Interviewer: The target is the KH-like domain of the GTPase Der from Symbiobacterium thermophilum: RRISTRELNDLVREAVALNPPPSDKGRRLKIFYATQPHVSPPGFVFFVNDSELVHFSYQRYLENQLRQTYAFEGTPINLYFRTRE

The starting nanobody, numbered sequentially along its chain, is: DVQLVESGGGSVQAGGSLRLSCAASGKTDGLYIRGWFRQAPGKEREGVAAGIFVIGLTYYADSVKGRFTVSLDNAENTVYLQMNSLKPEDTALYYCAAGDGEIAAILSPSEYEYWGQGTQVTVSS

The predicted pose of the binder on its target:
């Protein structure tokens, strides 16, 4: 299933507002925007300031937000994090 | 290295329309967000409208939704703010801005690195 770019980025905005990413040594993850390039299985790319700042627990949080909002229960979904320059 | 120049401000009666322009010069690659802010006397600068034009998304303050539209002309590297159904409460100094901030704070001034000098909009009743 394909989520619109509008819906995906609105979800990201709300998810980050509800649970901001933690800081790591004075730096924290910033998410610039997200896209969905794949649908079988659903795959989401988050463009970020530094992909090494993505903690496993925060990736799990984003995954749960997607599953709860768009009913991906029982569906494998893939999350990718790409550092932008 | 990046300069932003606003134009299009002026005086208009309530219910009227204005279009603001923000011409950018210099290298704007990597400035993911472009937006408009305003500041009325005695108030803090507030976000009005902004976009992530690489993915075609725009965001608006609740007070202007349905009345204002932000857009980008890539060929002219110019961002516009179309303001319709103007109210006296819209009176302010309007600034354009560009930055590489996060989407969750797209209407926050702190996420913007480059700023214009501002153009005055005055809406009379």
């Amino acid at each position: 299933r394909r989520i619109s770019t509008r819906e995906l980025n609105d979800l990201v905005r709300e998810a980050v507002a509800l649970n901001p990413p933690p800081s790591d040594k004075g730096r924290r993850l910033k998410i610039f925007y997200a896209t969905q390039p794949h649908v079988s299985p659903p795959g989401f790319v988050f463009f970020v300031n530094d992909s090494e700042l993505v903690h496993f627990s925060y990736q799990r949080y984003l995954e749960n937000q997607l599953r709860q909002t768009y009913a991906f229960e029982g569906t494998p979904i893939n999350l990718y994090f790409r550092t932008r320059e | 290295d990046v300069q932003l120049v606003e134009s299009g401000g002026g005086s208009v009666q309530a219910g009227g329309s204005l279009r603001l322009s923000c011409a950018a010069s210099g290298k704007t690659d990597g400035l993911y967000i472009r937006g408009w802010f305003r500041q009325a006397p005695g108030k803090e600068r507030e976000g009005v409208a902004a976009g992530i034009f690489v993915i075609g998304l725009t965001y608006y303050a609740d007070s202007v939704k349905g009345r204002f539209t932000v857009s980008l002309d890539n060929a002219e590297n110019t961002v516009y703010l179309q303001m319709n159904s103007l109210k006296p409460e819209d009176t302010a100094l309007y600034y354009c801005a560009a930055g590489d901030g996060e989407i969750a704070a797209i209407l926050s001034p702190s996420e913007y690195e480059y700023w214009g000098q501002g153009t005055q909009v005055t809406v009379s009743s």

Designer: All structures and outcomes are computational predictions, with nothing measured in an assay.

Interviewer: The first step is Y32K+E102Y. How does it fare?

Designer: It is strongly disfavored by the calculation. In the binder's CDR1, Y32 lies against target F32 and R84, while lysine keeps only R84, a like charge. In CDR3, tyrosine at 102 reaches target F32 but gives up the salt bridge to target R28. Binder D100 pairs with target R84, apparently without making up for the losses.

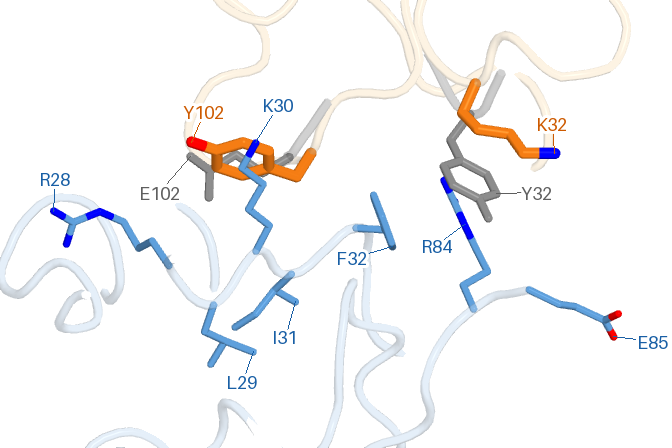
E102Y and Y32K near target R28, K30, F32 and R84, with old side chains gray, new ones orange and target residues blue. In every panel, a dashed line is a polar contact in that particular model; the text follows the consensus of the predictions, so the two can differ.

Interviewer: What about Y59E+I103V?

Designer: The pair is predicted to bind worse. In CDR2, E59 forms salt bridges with target R6 and R13 but approaches the acidic target D10. In CDR3, valine keeps the backbone pairing with target I31 and adds one with F32, yet loses isoleucine's backbone hydrogen bond to R13. Binder L57 also leaves target T5 and R6.

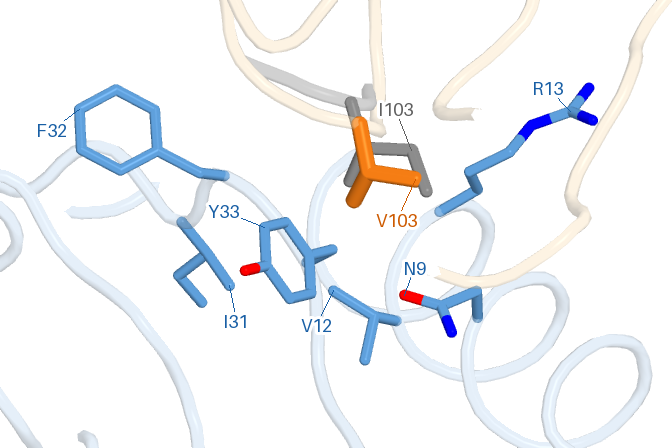
I103V among target N9, V12, R13, I31 and F32.

Interviewer: And Y32V+L57S?

Designer: Inferior by the score. Binder L57, in CDR2, covers T5, R6 and N9 on a target helix, and serine hardly reaches them. V32 likewise loses target F32 and only grazes R84. Both swaps shrink a side chain, so lost packing is a plausible cause.

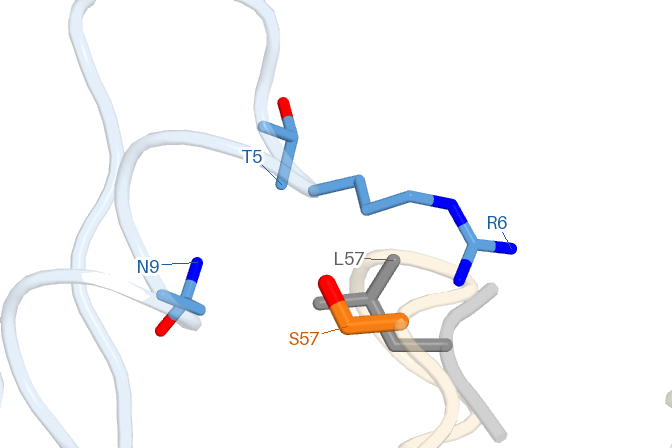
L57S beside target T5, R6 and N9.

Interviewer: What comes of L57V+I103G?

Designer: The calculation disfavors it heavily, and the model cannot place the binder reliably. Glycine removes the side chain that rests on target N9, R13 and F32, and valine shortens the one at 57. Two supports may weaken at once, but there are no dependable new contacts to examine.

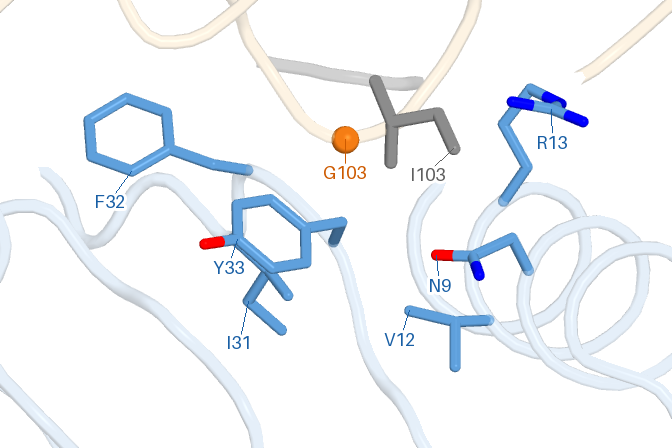
I103G near target N9, V12, R13 and F32.

Interviewer: How does L31N+D100M compare with the starting design?

Designer: It is superior by the score and becomes the incumbent. Binder L31 has no lasting contact, whereas N31 lies against target R84 and hydrogen-bonds to it through its own backbone. M100, in CDR3, only brushes target F32 and R84, and binder Y32 loses its hold on both. The new CDR1 contact may help, though the swaps cannot be credited separately.

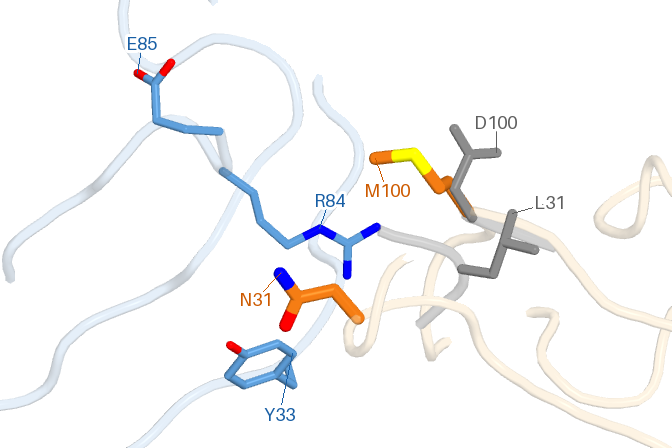
D100M and L31N near target Y33, R84 and E85.

Interviewer: On that background, L57I+Y59S?

Designer: Predicted binding is far worse. I57 keeps target R6 and N9 but misses T5, and S59 is apparently too short to replace tyrosine against target R13. The backbone hydrogen bonds from binder T58 to R6 and binder I103 to R13 also vanish, suggesting a looser grip along the helix.

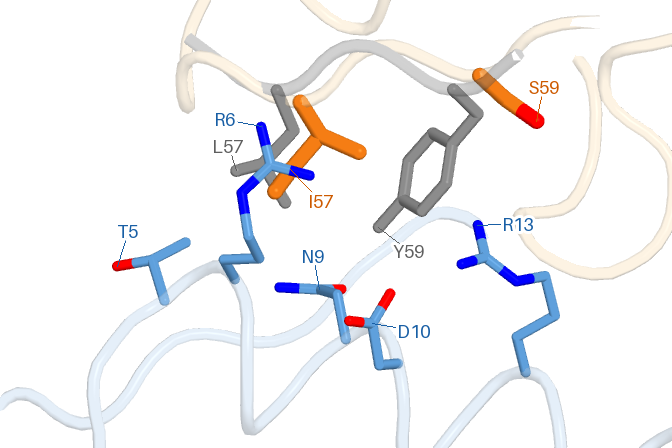
L57I and Y59S facing target T5, R6, N9 and R13.

Interviewer: What happens with L57R+G101L?

Designer: It is far inferior by the score, with no trustworthy pose. Arginine would put a positive charge beside target R6. Leucine adds bulk in CDR3 where glycine just skims target F32. Repulsion or crowding is possible, but both are conjecture.

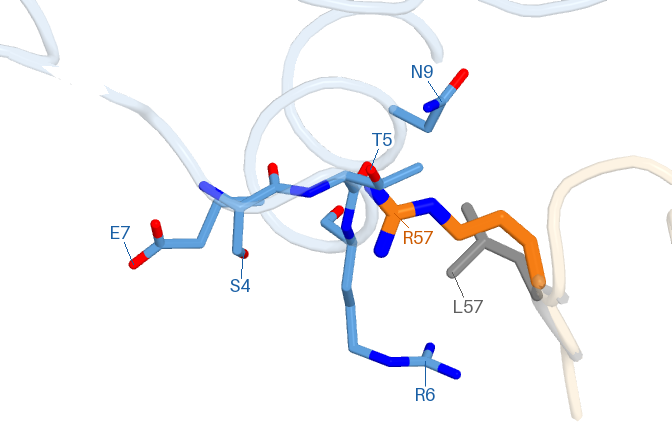
L57R laid onto the earlier design's pose, near target T5, R6 and N9.

Interviewer: And E102L+I103R?

Designer: This is predicted to bind much worse, and the binder's position is again uncertain. Leucine cannot make the salt bridge that E102 has with target R28. Arginine at 103 would bring charge into a spot that isoleucine fills between target R13 and F32, which seems a poor match.

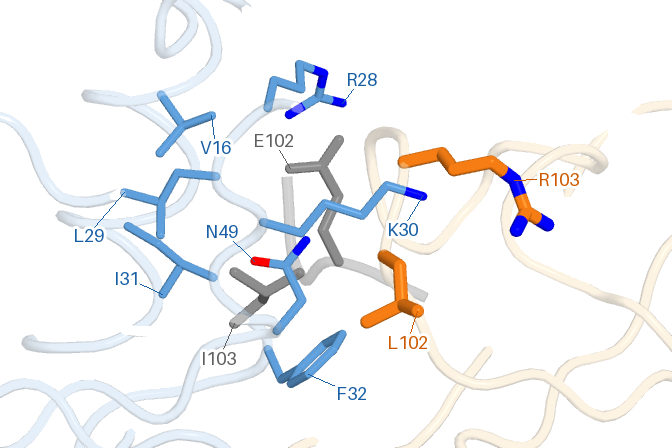
E102L and I103R laid onto the earlier design's pose, near target V16, R28, K30 and F32.

Interviewer: Next is G101P+E102D.

Designer: The calculation favors it, and both swaps enter the incumbent. The shorter D102 keeps the contacts with target R28 and K30 and adds a hydrogen bond to the backbone of target I31. P101 makes only light contact but may stiffen the loop. Binder I103 gains target V12 and I31, and binder A104 gains A17. This closer fit seems to outweigh losing I103's hydrogen bond to R13 and binder N31's contacts with R84.

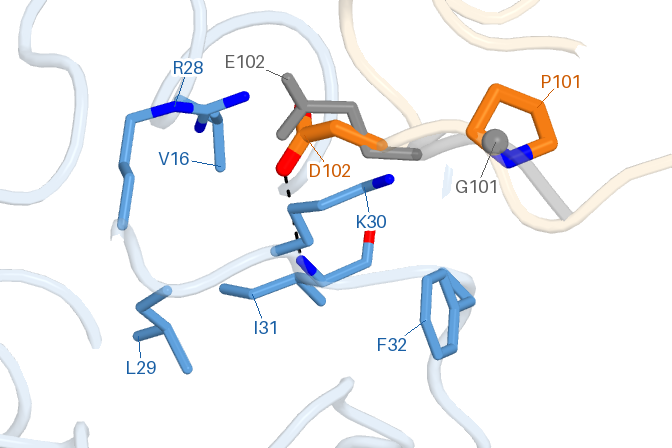
E102D and G101P alongside target R28, K30, I31 and F32.

Interviewer: Where does I52N+Y59L land?

Designer: It is predicted to bind better, so it takes over as incumbent. L59 rests on target R13 as tyrosine does, and binder I103 extends to target V16. In CDR2, N52 has much less contact with target Y33 than isoleucine, and binder V54 draws back too. The salt bridges from binder D102 and E111 to target R28 disappear. With so many losses, the contacts don't readily explain the gain.

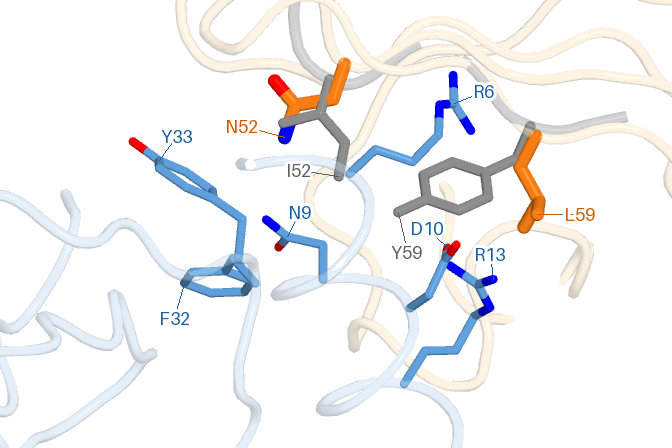
Y59L and I52N near target R6, N9, R13 and Y33.

Interviewer: What does N31D+L57P do?

Designer: By the score it is far inferior. Binder N31, which is back on target R84 in the incumbent, becomes an aspartate that forms a salt bridge there. P57 still meets target T5, R6 and N9, though binder I55 loses T5. These changes look too small for the result; proline may strain the CDR2 backbone.

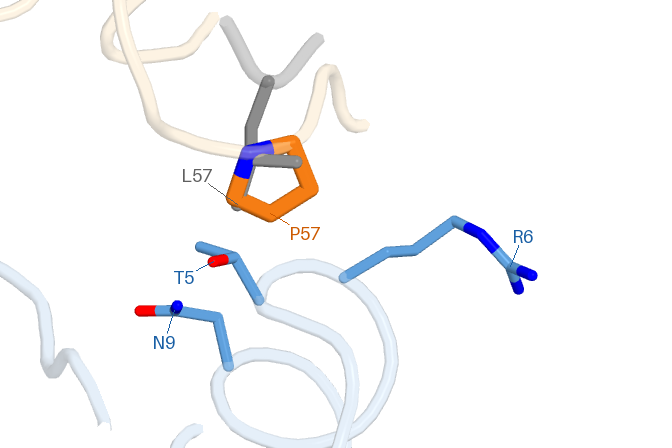
L57P against target T5, R6 and N9.

Interviewer: How about D102E+I103T?

Designer: Strongly disfavored by the calculation, which finds no convincing placement. Glutamate lengthens the side chain that bonds to the backbone of target I31. Threonine puts a smaller, polar group where isoleucine meets target V12, V16 and I31. Since earlier designs tolerate E102, I suspect the threonine, although nothing isolates it.

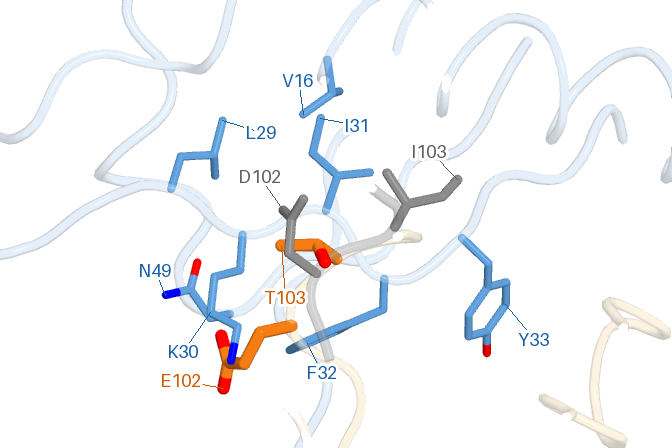
I103T and D102E laid onto the earlier design's pose, near target V16, K30, I31 and F32.

Interviewer: And T58Y+D102T?

Designer: The prediction is for much worse binding. T102 stays against target K30 but loses the hydrogen bond to I31, and binder I103 and A104 slip off target V16 and A17. In CDR2, Y58 finds no stable partner where threonine grazes target R6. Binder L57 loses R6 as well, while binder K65 brings a like charge close to it.

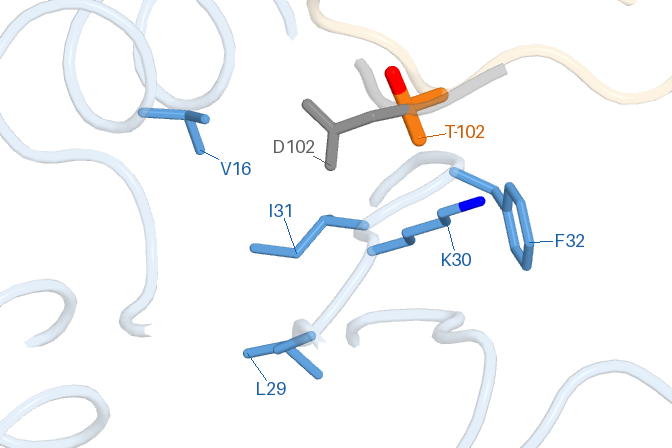
D102T beside target K30, I31 and F32.

Interviewer: What is the result for V54I+I103L?

Designer: It is inferior to the incumbent by the score. I54, like valine, remains at the fringe of target Y33, now also skimming R84. L103 preserves the backbone pairing with target I31 but no longer packs against V16 or I31, and binder L57 loses target T5. Leucine is isoleucine's size, so the branching may matter.

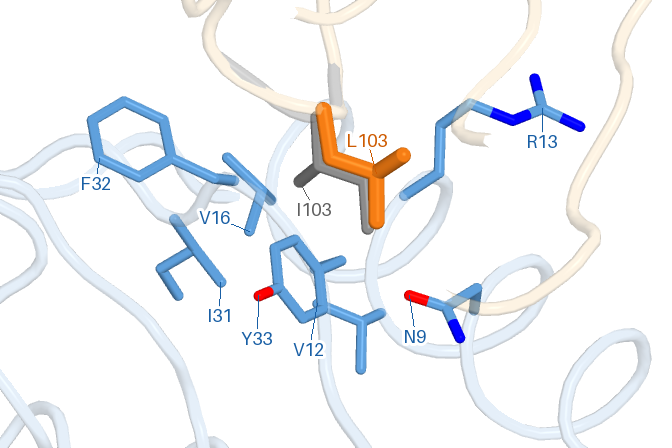
I103L among target N9, V12, R13, V16 and I31.

Interviewer: Suppose the combination is L57S+I103L.

Designer: Then predicted binding is far worse. S57 loses all steady contact with the target helix. L103 shifts from target V16 and I31 toward F32 and Y33, and binder D102 loses its hydrogen bond. Both this step and the preceding one carry L103, so the larger drop here suggests that shrinking L57 is costly.

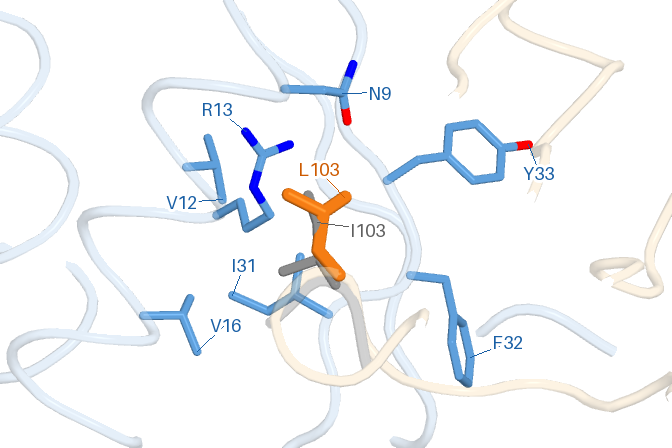
I103L near target V12, V16, F32 and Y33.

Interviewer: What of L59F+I103V?

Designer: The calculation disfavors it by a wide margin. F59 sits on target R13 just as leucine does. V103 holds target V12, R13 and the backbone pairing, but its side chain loses N9, V16 and I31. That points toward an underfilled site, without excluding a cost from phenylalanine.

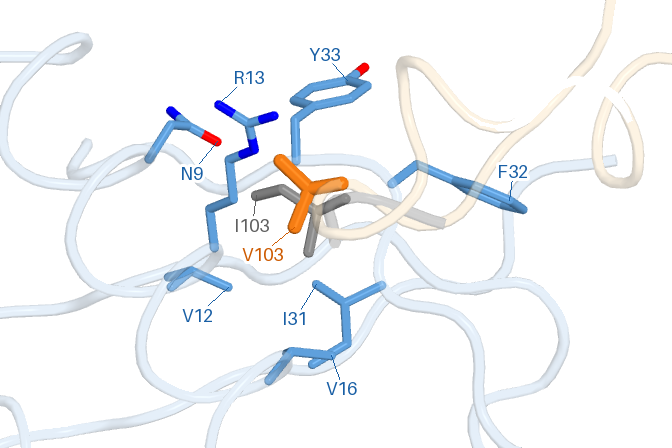
I103V near target N9, V12, R13, V16 and I31.

Interviewer: How does N52I+D102A turn out?

Designer: It is predicted to bind worse. Binder I52 and V54 regain target Y33. However, A102 keeps only target K30, having no side-chain group to bond with the I31 backbone, and binder I103 loses target N9, V16 and I31. As with T102, this hints that aspartate helps seat its neighbor.

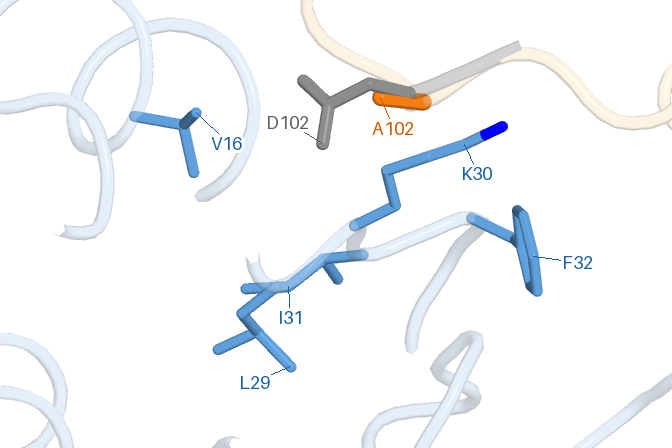
D102A beside target K30, I31 and F32.

Interviewer: And N52I+A104F?

Designer: That one is far inferior by the score. The packing on target Y33 returns, along with both salt bridges to R28. But F104 reaches only target V16 and A17, which alanine already covers, while binder I103 loses target N9 and V12 and binder L57 loses T5. The ring may wedge CDR3 away from the helix.

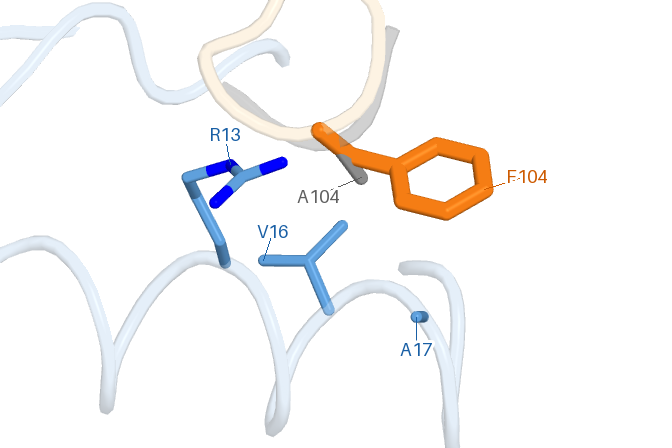
A104F facing target R13, V16 and A17.

Interviewer: What about N31Q+I55Y?

Designer: It is disfavored by the calculation. Q31 hydrogen-bonds to target R84 through its backbone but lacks asparagine's packing there. In CDR2, I55 spans target T5 and Y33, while tyrosine trades T5 for the strand residue T35. Either loss could be responsible.

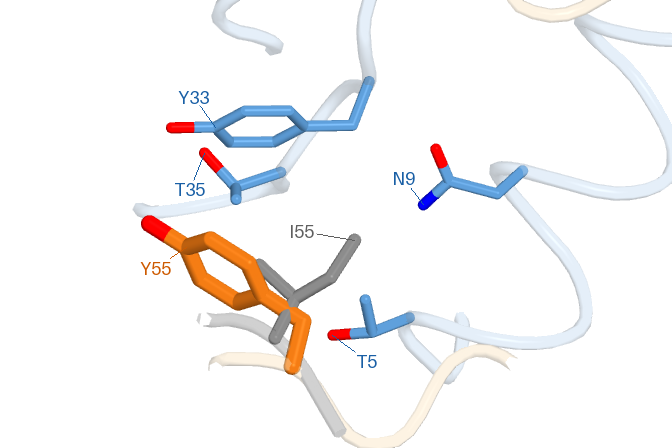
I55Y near target T5, Y33 and T35.

Interviewer: Which design is best overall?

Designer: The one carrying L31N+I52N+Y59L+D100M+G101P+E102D. It is predicted to bind far better than the starting design, and its modelled interface is confident.

Its sequence is: DVQLVESGGGSVQAGGSLRLSCAASGKTDGNYIRGWFRQAPGKEREGVAAGNFVIGLTLYADSVKGRFTVSLDNAENTVYLQMNSLKPEDTALYYCAAGMPDIAAILSPSEYEYWGQGTQVTVSS

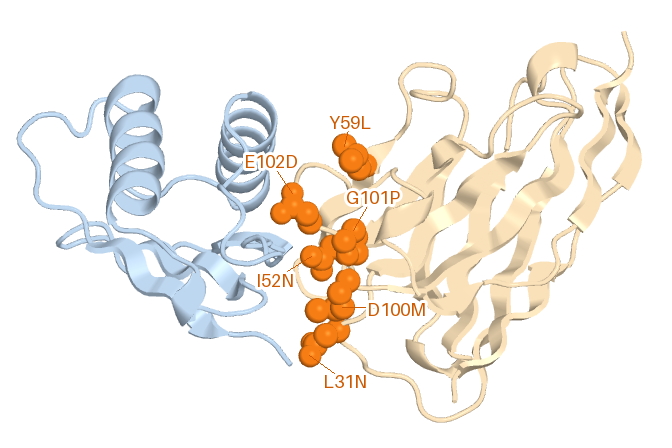
The final complex, with the target pale blue, the binder pale orange and side chains that differ from the start as orange spheres.

Interviewer: So what does this target want from a binder?

Designer: The predictions favor a close CDR3 fit between the target's helix and the stretch around its I31. Isoleucine at binder 103 packs against target N9, V12, R13, V16 and I31 while pairing backbones with I31. Beside it, a short acid at 102 bonds to that same backbone, proline suits 101, and a small alanine at 104 meets target V16 and A17.

In CDR2 they favor aliphatic side chains: I55 on target T5 and Y33, L57 on T5, R6 and N9, and L59 on R13. Around the edges, binder N31 hydrogen-bonds to target R84, binder M100 rests on target F32 and bonds to K30 through its backbone, and binder E111 forms a salt bridge with K30.

The swaps all come in pairs, so individual roles remain inferences. Still, every step that replaces L57 or I103 is disfavored, even with a similar side chain. The predictions also argue against bulk at 104, removing the acid at 102, and chasing salt bridges or Y33 contacts at the expense of the central packing.